Substitutions in a nanobody against a KTSC domain-containing protein

Target, a KTSC domain-containing protein: MAFRDFAPFTSSSIQALRYDEGTQVLQVLFNNGGVYEYYGVPARMAEEFERSESKGVFLAANLKGHYRYSRV

Starting nanobody: EVQLVESGGGLVQAGGSLRLSCAASGFTSSAVLTGWYRQAPGKQRVVVASITKNGIAFYANSVKGRFTISRDNAKNTVYLQMNSLKPEDTAVYYCARIYLGRSSSARSWGQGTQVTVSS

The predicted pose of the binder on its target:
């Protein structure tokens, strides 16, 4: 069980994205220092996220309101 | 083991300036983000500014244009230059560093430095 970093990307709001396939947790570090964990995220969703052109748009459309999360 | 030490706080007249420093001591891995936060009495601790290991800065709207965050990698120190200070900026200012581990994340806090802006 370990987080895998997403491929390098540039975002105005997101500093880092990591995914642990074994726990199905997607971790988001925002540029403002907020760290969030989204639970029950299928590997296919994480792969689509990794390939997306805008990480902020994808997060808002596909993860917020669709998966349980905690601020950590 | 890892300690963050804030300095540079104090009492200043409105319109004045202060420069806060956040130095890390001891052995540390590279933080992915260092931020400055503030907490006024009875309020929640809120982000003021942050800077990533790649030099990308974030500012809260209330301080944009007045505060500048910067870092000196050789000294493992992050600075917050605060200009045009207002009484509303009065708070305890904390720095925090975020580290990303293989299976976890960690946030390390300093003890805080008081900034008081008199009108």

The site spans target strands carrying Q15, R18, L29, G33 and V35, the N31–N32 loop and the ends of the chain. The nanobody meets it with all three binding loops, CDR1 to CDR3. Numbering is sequential along each chain, and every substitution is in the binder. Each design is made from, and compared with, the best so far, called the baseline. All structures and binding changes are computed predictions, unconfirmed by measurement.

Problem. In CDR3, S103 grazes target M1 and F3, and the S104 backbone hydrogen-bonds to target R18. Explain briefly how S103G + S104R changes binding.

Solution. It erodes predicted binding, and the start remains the baseline. No reliable bound arrangement emerges. The new arginine may repel target R18, or glycine may loosen the loop; their effects cannot be separated.

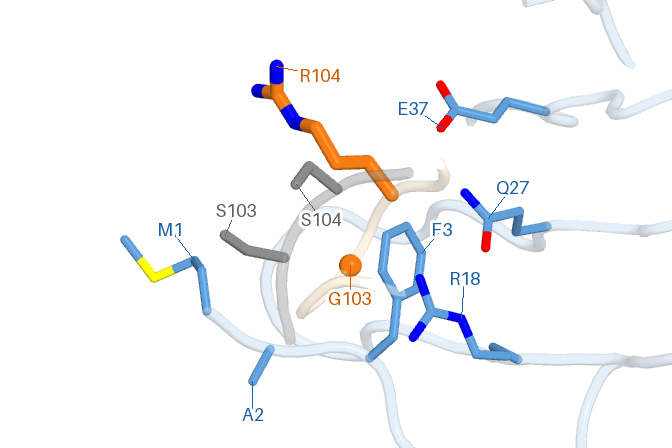
S103G + S104R overlaid on the baseline pose near target F3 and R18, with old side chains gray, new ones orange and target residues blue. Here and below, any dashes link polar atoms that lie close in one sampled model; the discussion ignores those that don't recur across predictions.

Problem. V32 in CDR1 rests against target L29. Might the V32H variant be expected to bind more poorly?

Solution. Yes, poorer binding is expected, and valine stays. The variant's placement is uncertain, but a larger, polar ring plausibly suits the target's leucine less well.

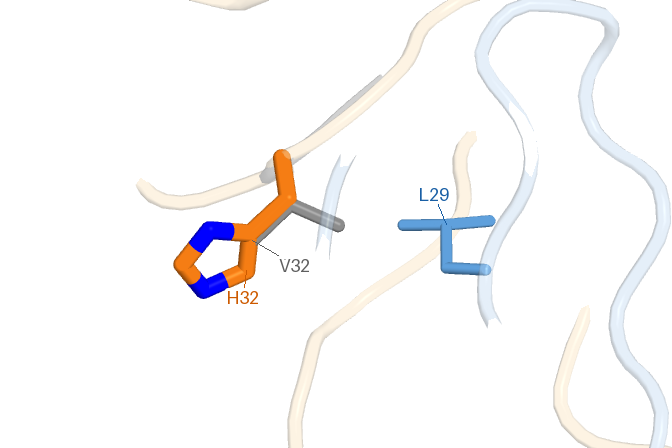
V32H overlaid on the baseline pose beside target L29.

Problem. S50 in CDR2 hydrogen-bonds to the target N31 backbone and lies against target N32. S105 in CDR3 skims target Q27, V35 and V72. Would swapping the baseline for S50T + S105V improve the binder?

Solution. Yes, a large predicted improvement, and this becomes the baseline. T50 keeps serine's contacts, while V105 settles against target V35. Binder I98 loses contact with that valine, and binder R107 is no longer near the like-charged target R71. Added nonpolar packing probably helps, though neither substitution can take sole credit.

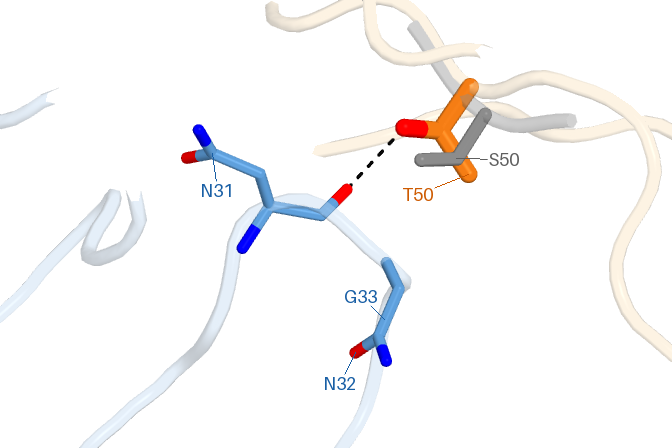
S50T beside target N31, N32 and G33.

Problem. In CDR3, S103 brushes target M1 and F3, and R107 hydrogen-bonds to the backbones of target G33 and V72. Does S103G + R107H make the association less stable?

Solution. Yes, the modelled association is less stable, so the baseline stands. G103 only grazes target F3, and H107 only grazes target V72. Histidine is probably too short to make arginine's bonds, although glycine may contribute to the loss.

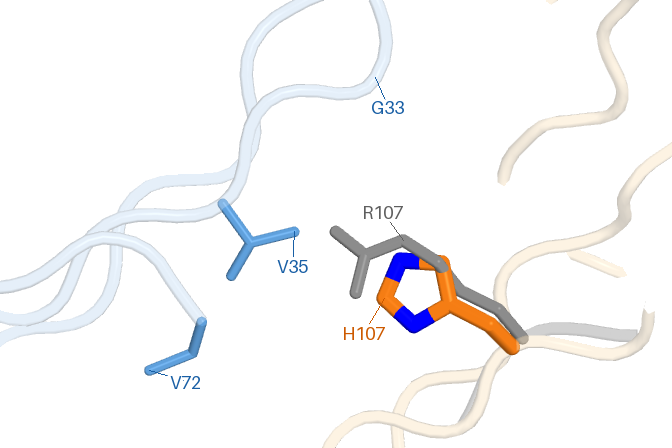
R107H near target G33, V35 and V72.

Problem. Consider R107 alone, with its bonds to target G33 and V72. How does R107V change affinity?

Solution. It is predicted to lower it, and arginine stays. V107 makes no lasting target contact. Its short side chain cannot donate hydrogen bonds, which likely explains the decline.

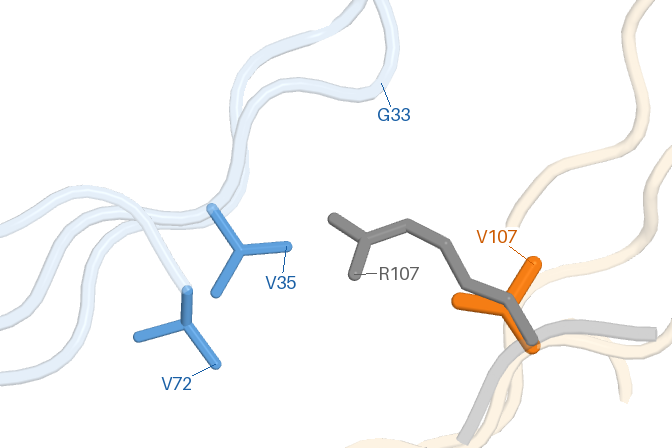
R107V near target G33, V35 and V72.

Problem. In CDR3, I98 sits against target G33, and L100 against target R18 and L29. Suppose someone swaps in I98T + L100G. Is that an upgrade?

Solution. No, it is a large predicted downgrade and is dropped. No dependable pose results. Removing one hydrophobic side chain and making another smaller and polar probably strips away much of the packing over the target's strands.

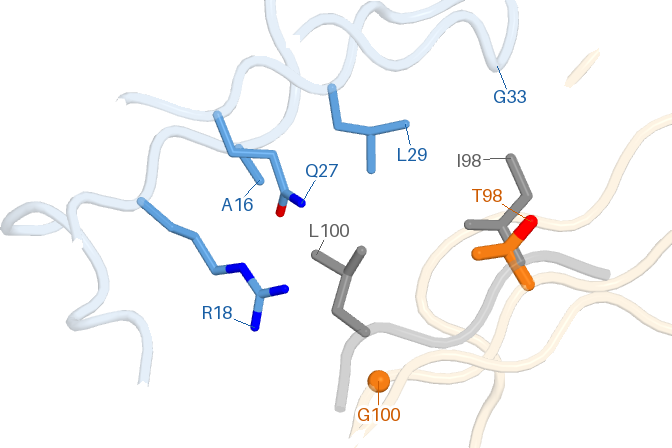
I98T + L100G overlaid on the baseline pose near target R18, L29 and G33.

Problem. The S104 backbone bonds to target R18, and V105 leans on target V35. Explain briefly how S104N + V105Y changes binding.

Solution. It weakens computed binding, leaving the baseline in place. Y105 reaches target L29 as well as V35, and the binder's S103 backbone gains a bond to target Q27. However, N104 merely brushes target R18, Q27 and E37, and binder R102 loses its hold on target A2 and F3. The bulkier pair seems to shift the loop, costing more than it adds.

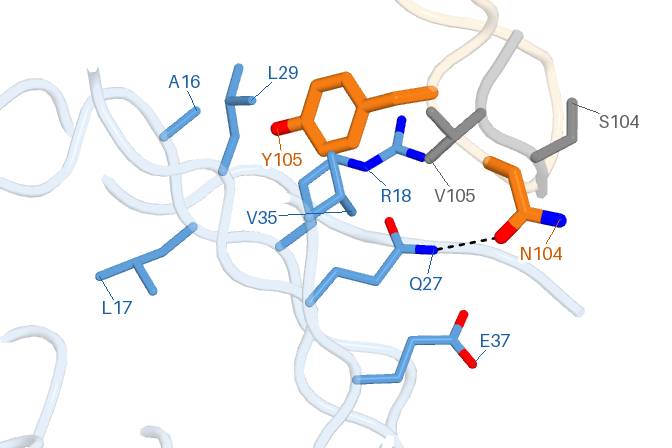
S104N + V105Y among target R18, Q27, L29, V35 and E37.

Problem. T50 engages target N31 and N32, while R107 bonds to target G33 and V72. Might T50S + R107I be expected to bind more poorly?

Solution. Yes, far poorer binding is expected, and neither is kept. The new contacts cannot be read with confidence. Isoleucine lacks arginine's hydrogen-bond donors and serine lacks threonine's methyl group, so separate footholds may weaken together.

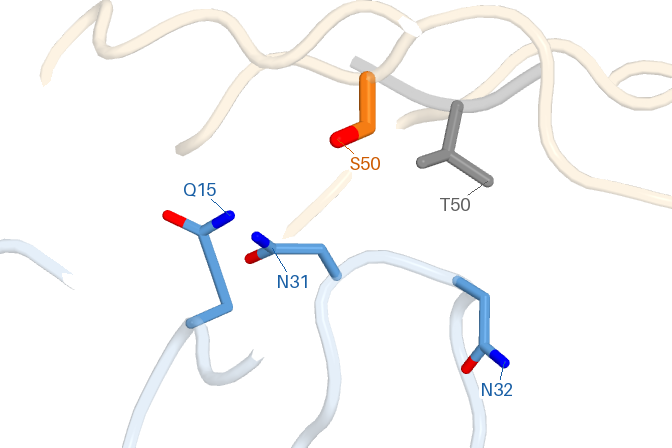
T50S near target Q15, N31 and N32.

Problem. R107 reaches the target backbone at G33 and V72. Would replacing the baseline with R107L improve the binder?

Solution. No, the prediction is a setback, and the baseline holds. Leucine is longer than valine yet also finds no persistent contact, suggesting that nonpolar bulk cannot replace arginine's polar tip.

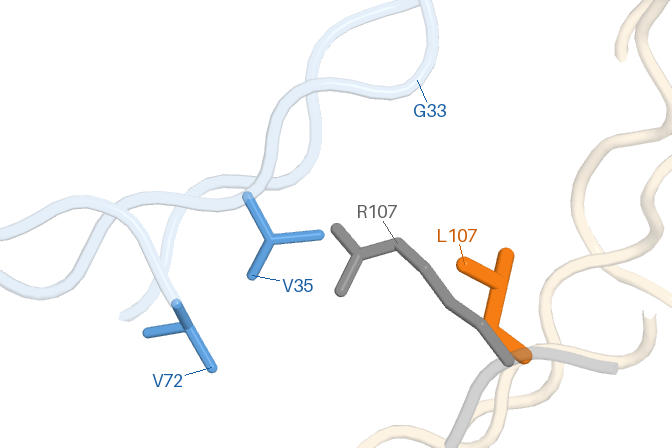
R107L near target G33, V35 and V72.

Problem. G101 in CDR3 hydrogen-bonds through its backbone to target R18. Does G101L make the association less stable?

Solution. No, the modelled association becomes more stable, and G101L joins the baseline. L101 keeps the same bond and adds no contact, so contacts do not explain the gain. Replacing flexible glycine may steady the loop.

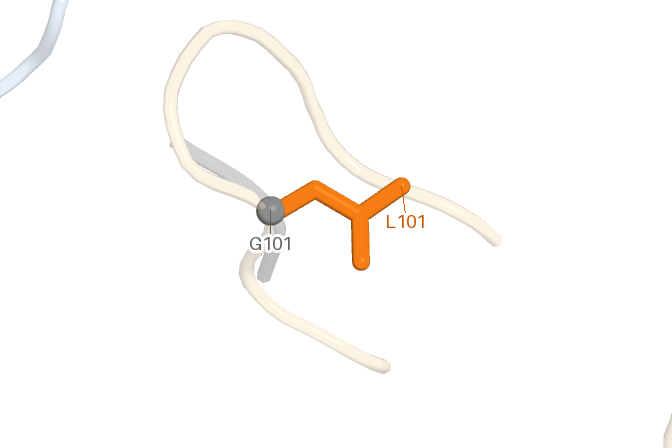
G101L, with no target residue close enough to be drawn.

Problem. T52 in CDR2 lies against target Q15. R102 in CDR3 touches target A2 and shares a backbone-to-backbone hydrogen bond with target F3. How does T52N + R102P change affinity?

Solution. It is predicted to raise it, and both enter the baseline. N52 keeps the packing and adds a hydrogen bond to target Q15. P102 gives up target A2 but retains the bond to F3. Binder L33 trades target G33 for Q15 and L29, and the binder's framework Y37 gains a bond to the target N32 backbone. Amide pairing, a stiffer loop or both could be responsible.

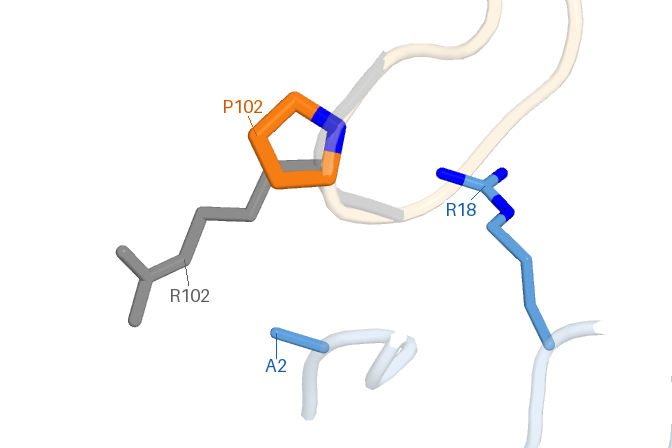
R102P near target A2 and R18.

Problem. L33 in CDR1 nestles among target Q15, L29 and N31, and N52 bonds to target Q15. Suppose someone swaps in L33D + N52S. Is that an upgrade?

Solution. No, the computed downgrade is large, and the baseline stays. No convincing pose emerges. Aspartate would put a charge where leucine packs, and serine may be too short to reach target Q15.

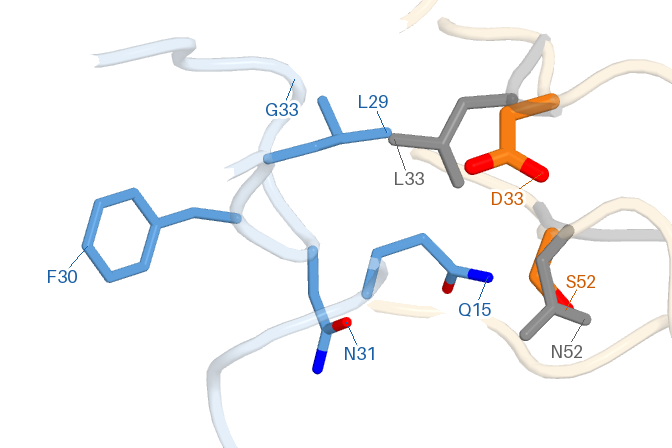
L33D + N52S overlaid on the baseline pose near target Q15, L29 and N31.

Problem. L33 contacts target Q15, L29 and N31, while R107 bonds to target G33 and V72. Explain briefly how L33V + R107G changes binding.

Solution. It sharply erodes predicted binding and is set aside. The bound geometry is uncertain. Valine stays hydrophobic but may lack reach, while glycine removes arginine's side chain altogether. The cost of valine alone is unknown.

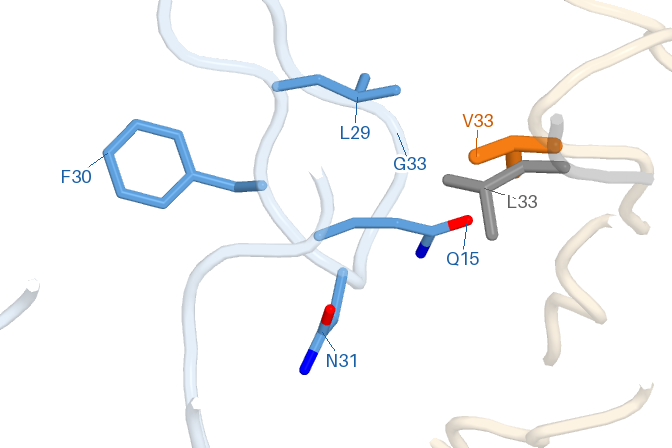
L33V near target Q15, L29 and N31.

Problem. Take the same positions, L33 on target Q15, L29 and N31, and R107 on target G33 and V72. Might L33S + R107S be expected to bind more poorly?

Solution. Yes, much poorer binding is expected, and the baseline is unchanged. Again the nanobody cannot be placed reliably. Small, polar serines probably supply neither leucine's packing nor arginine's reach.

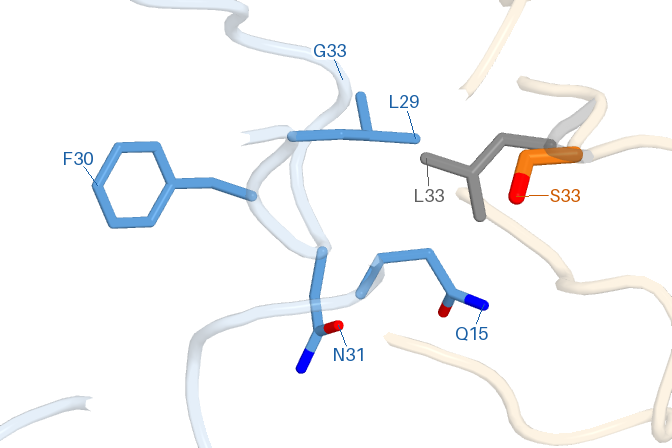
L33S overlaid on the baseline pose near target Q15, L29 and N31.

Problem. S103 now hydrogen-bonds to the target M1 backbone, and R107 still bonds to target G33 and V72. Would moving to S103N + R107E improve the binder?

Solution. No, a major setback is predicted, and neither is carried forward. N103 only skims target M1, A2 and F3, E107 has no stable contact, and binder L33 loses target N31. Glutamate cannot donate hydrogen bonds to backbone carbonyls, which probably compounds the loss at position 103.

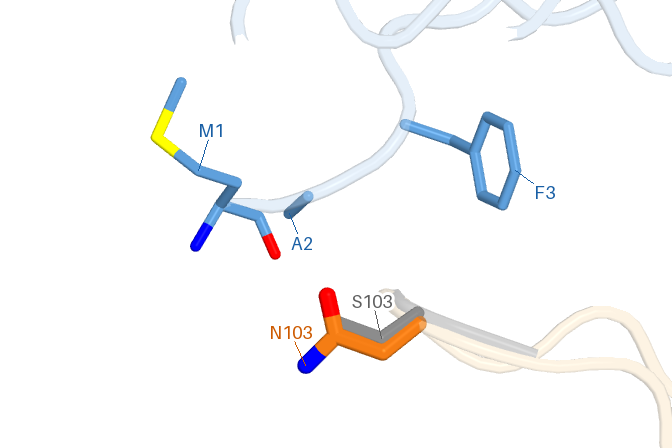
S103N beside target M1, A2 and F3.

Problem. T50 bonds to the target N31 backbone and rests on target N32, while Y99 in CDR3 has no sustained target contact. Does T50S + Y99T make the association less stable?

Solution. Yes, the computed association is less stable, so the baseline remains. S50 keeps the bond but loses the packing, T99 likewise makes no lasting contact, and binder S103 loses its bond to target M1. Threonine's methyl group may matter at 50, or tyrosine may support the shape of CDR3.

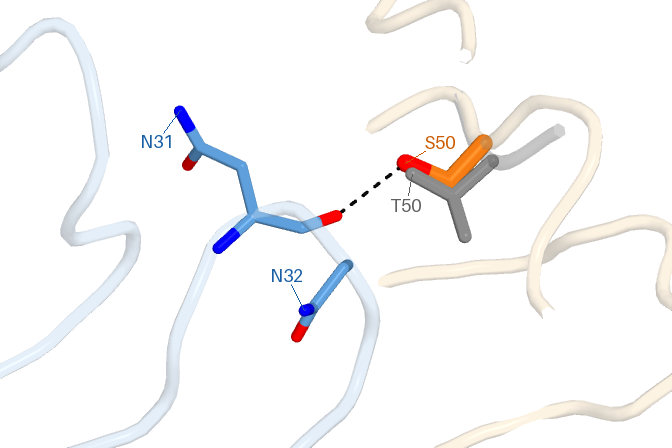
T50S beside target N31 and N32.

The best design overall carries S50T + T52N + G101L + R102P + S105V. It has a confidently modelled interface and is predicted to bind far better than the start.

Final nanobody: EVQLVESGGGLVQAGGSLRLSCAASGFTSSAVLTGWYRQAPGKQRVVVATINKNGIAFYANSVKGRFTISRDNAKNTVYLQMNSLKPEDTAVYYCARIYLLPSSVARSWGQGTQVTVSS

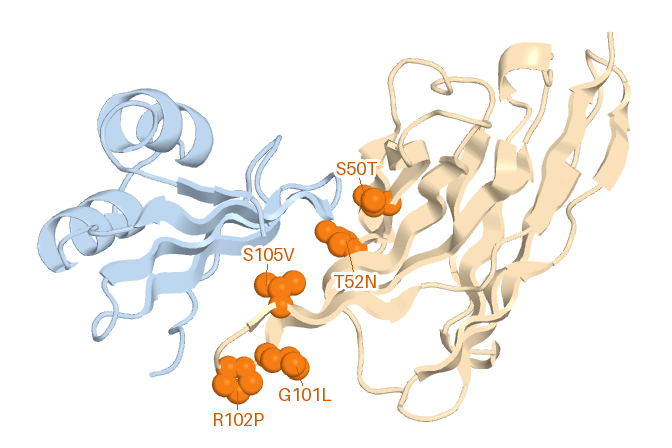
The final complex, with the target pale blue, the binder pale orange and side chains that differ from the start as orange spheres.

Against this target, the predictions favor hydrophobic side chains over the strands. Binder V32, L33, I98 and L100 gather around target L29, and binder V105 covers target V35. Around that patch they favor hydrogen-bonding side chains: threonine at 50 and tyrosine at 37 for the target N31–N32 backbone, asparagine at 52 for target Q15, and serine at 103 for target M1. Binder V47 and F58 add packing on target N32.

The clearest preference is for arginine at 107, which reaches the backbones of target G33 and V72 and outperforms valine and leucine in single substitutions. Valine over histidine at 32 and leucine over glycine at 101 are also isolated results. The other preferences, including proline at 102, rest on paired substitutions or modelled contacts alone.

The predictions also favor preserving the CDR3 backbone bonds to target R18 and F3. They argue against replacing R107, against smaller or polar residues at binder positions 33, 98 and 100, and against added bulk at 104 and 105 beyond serine and valine.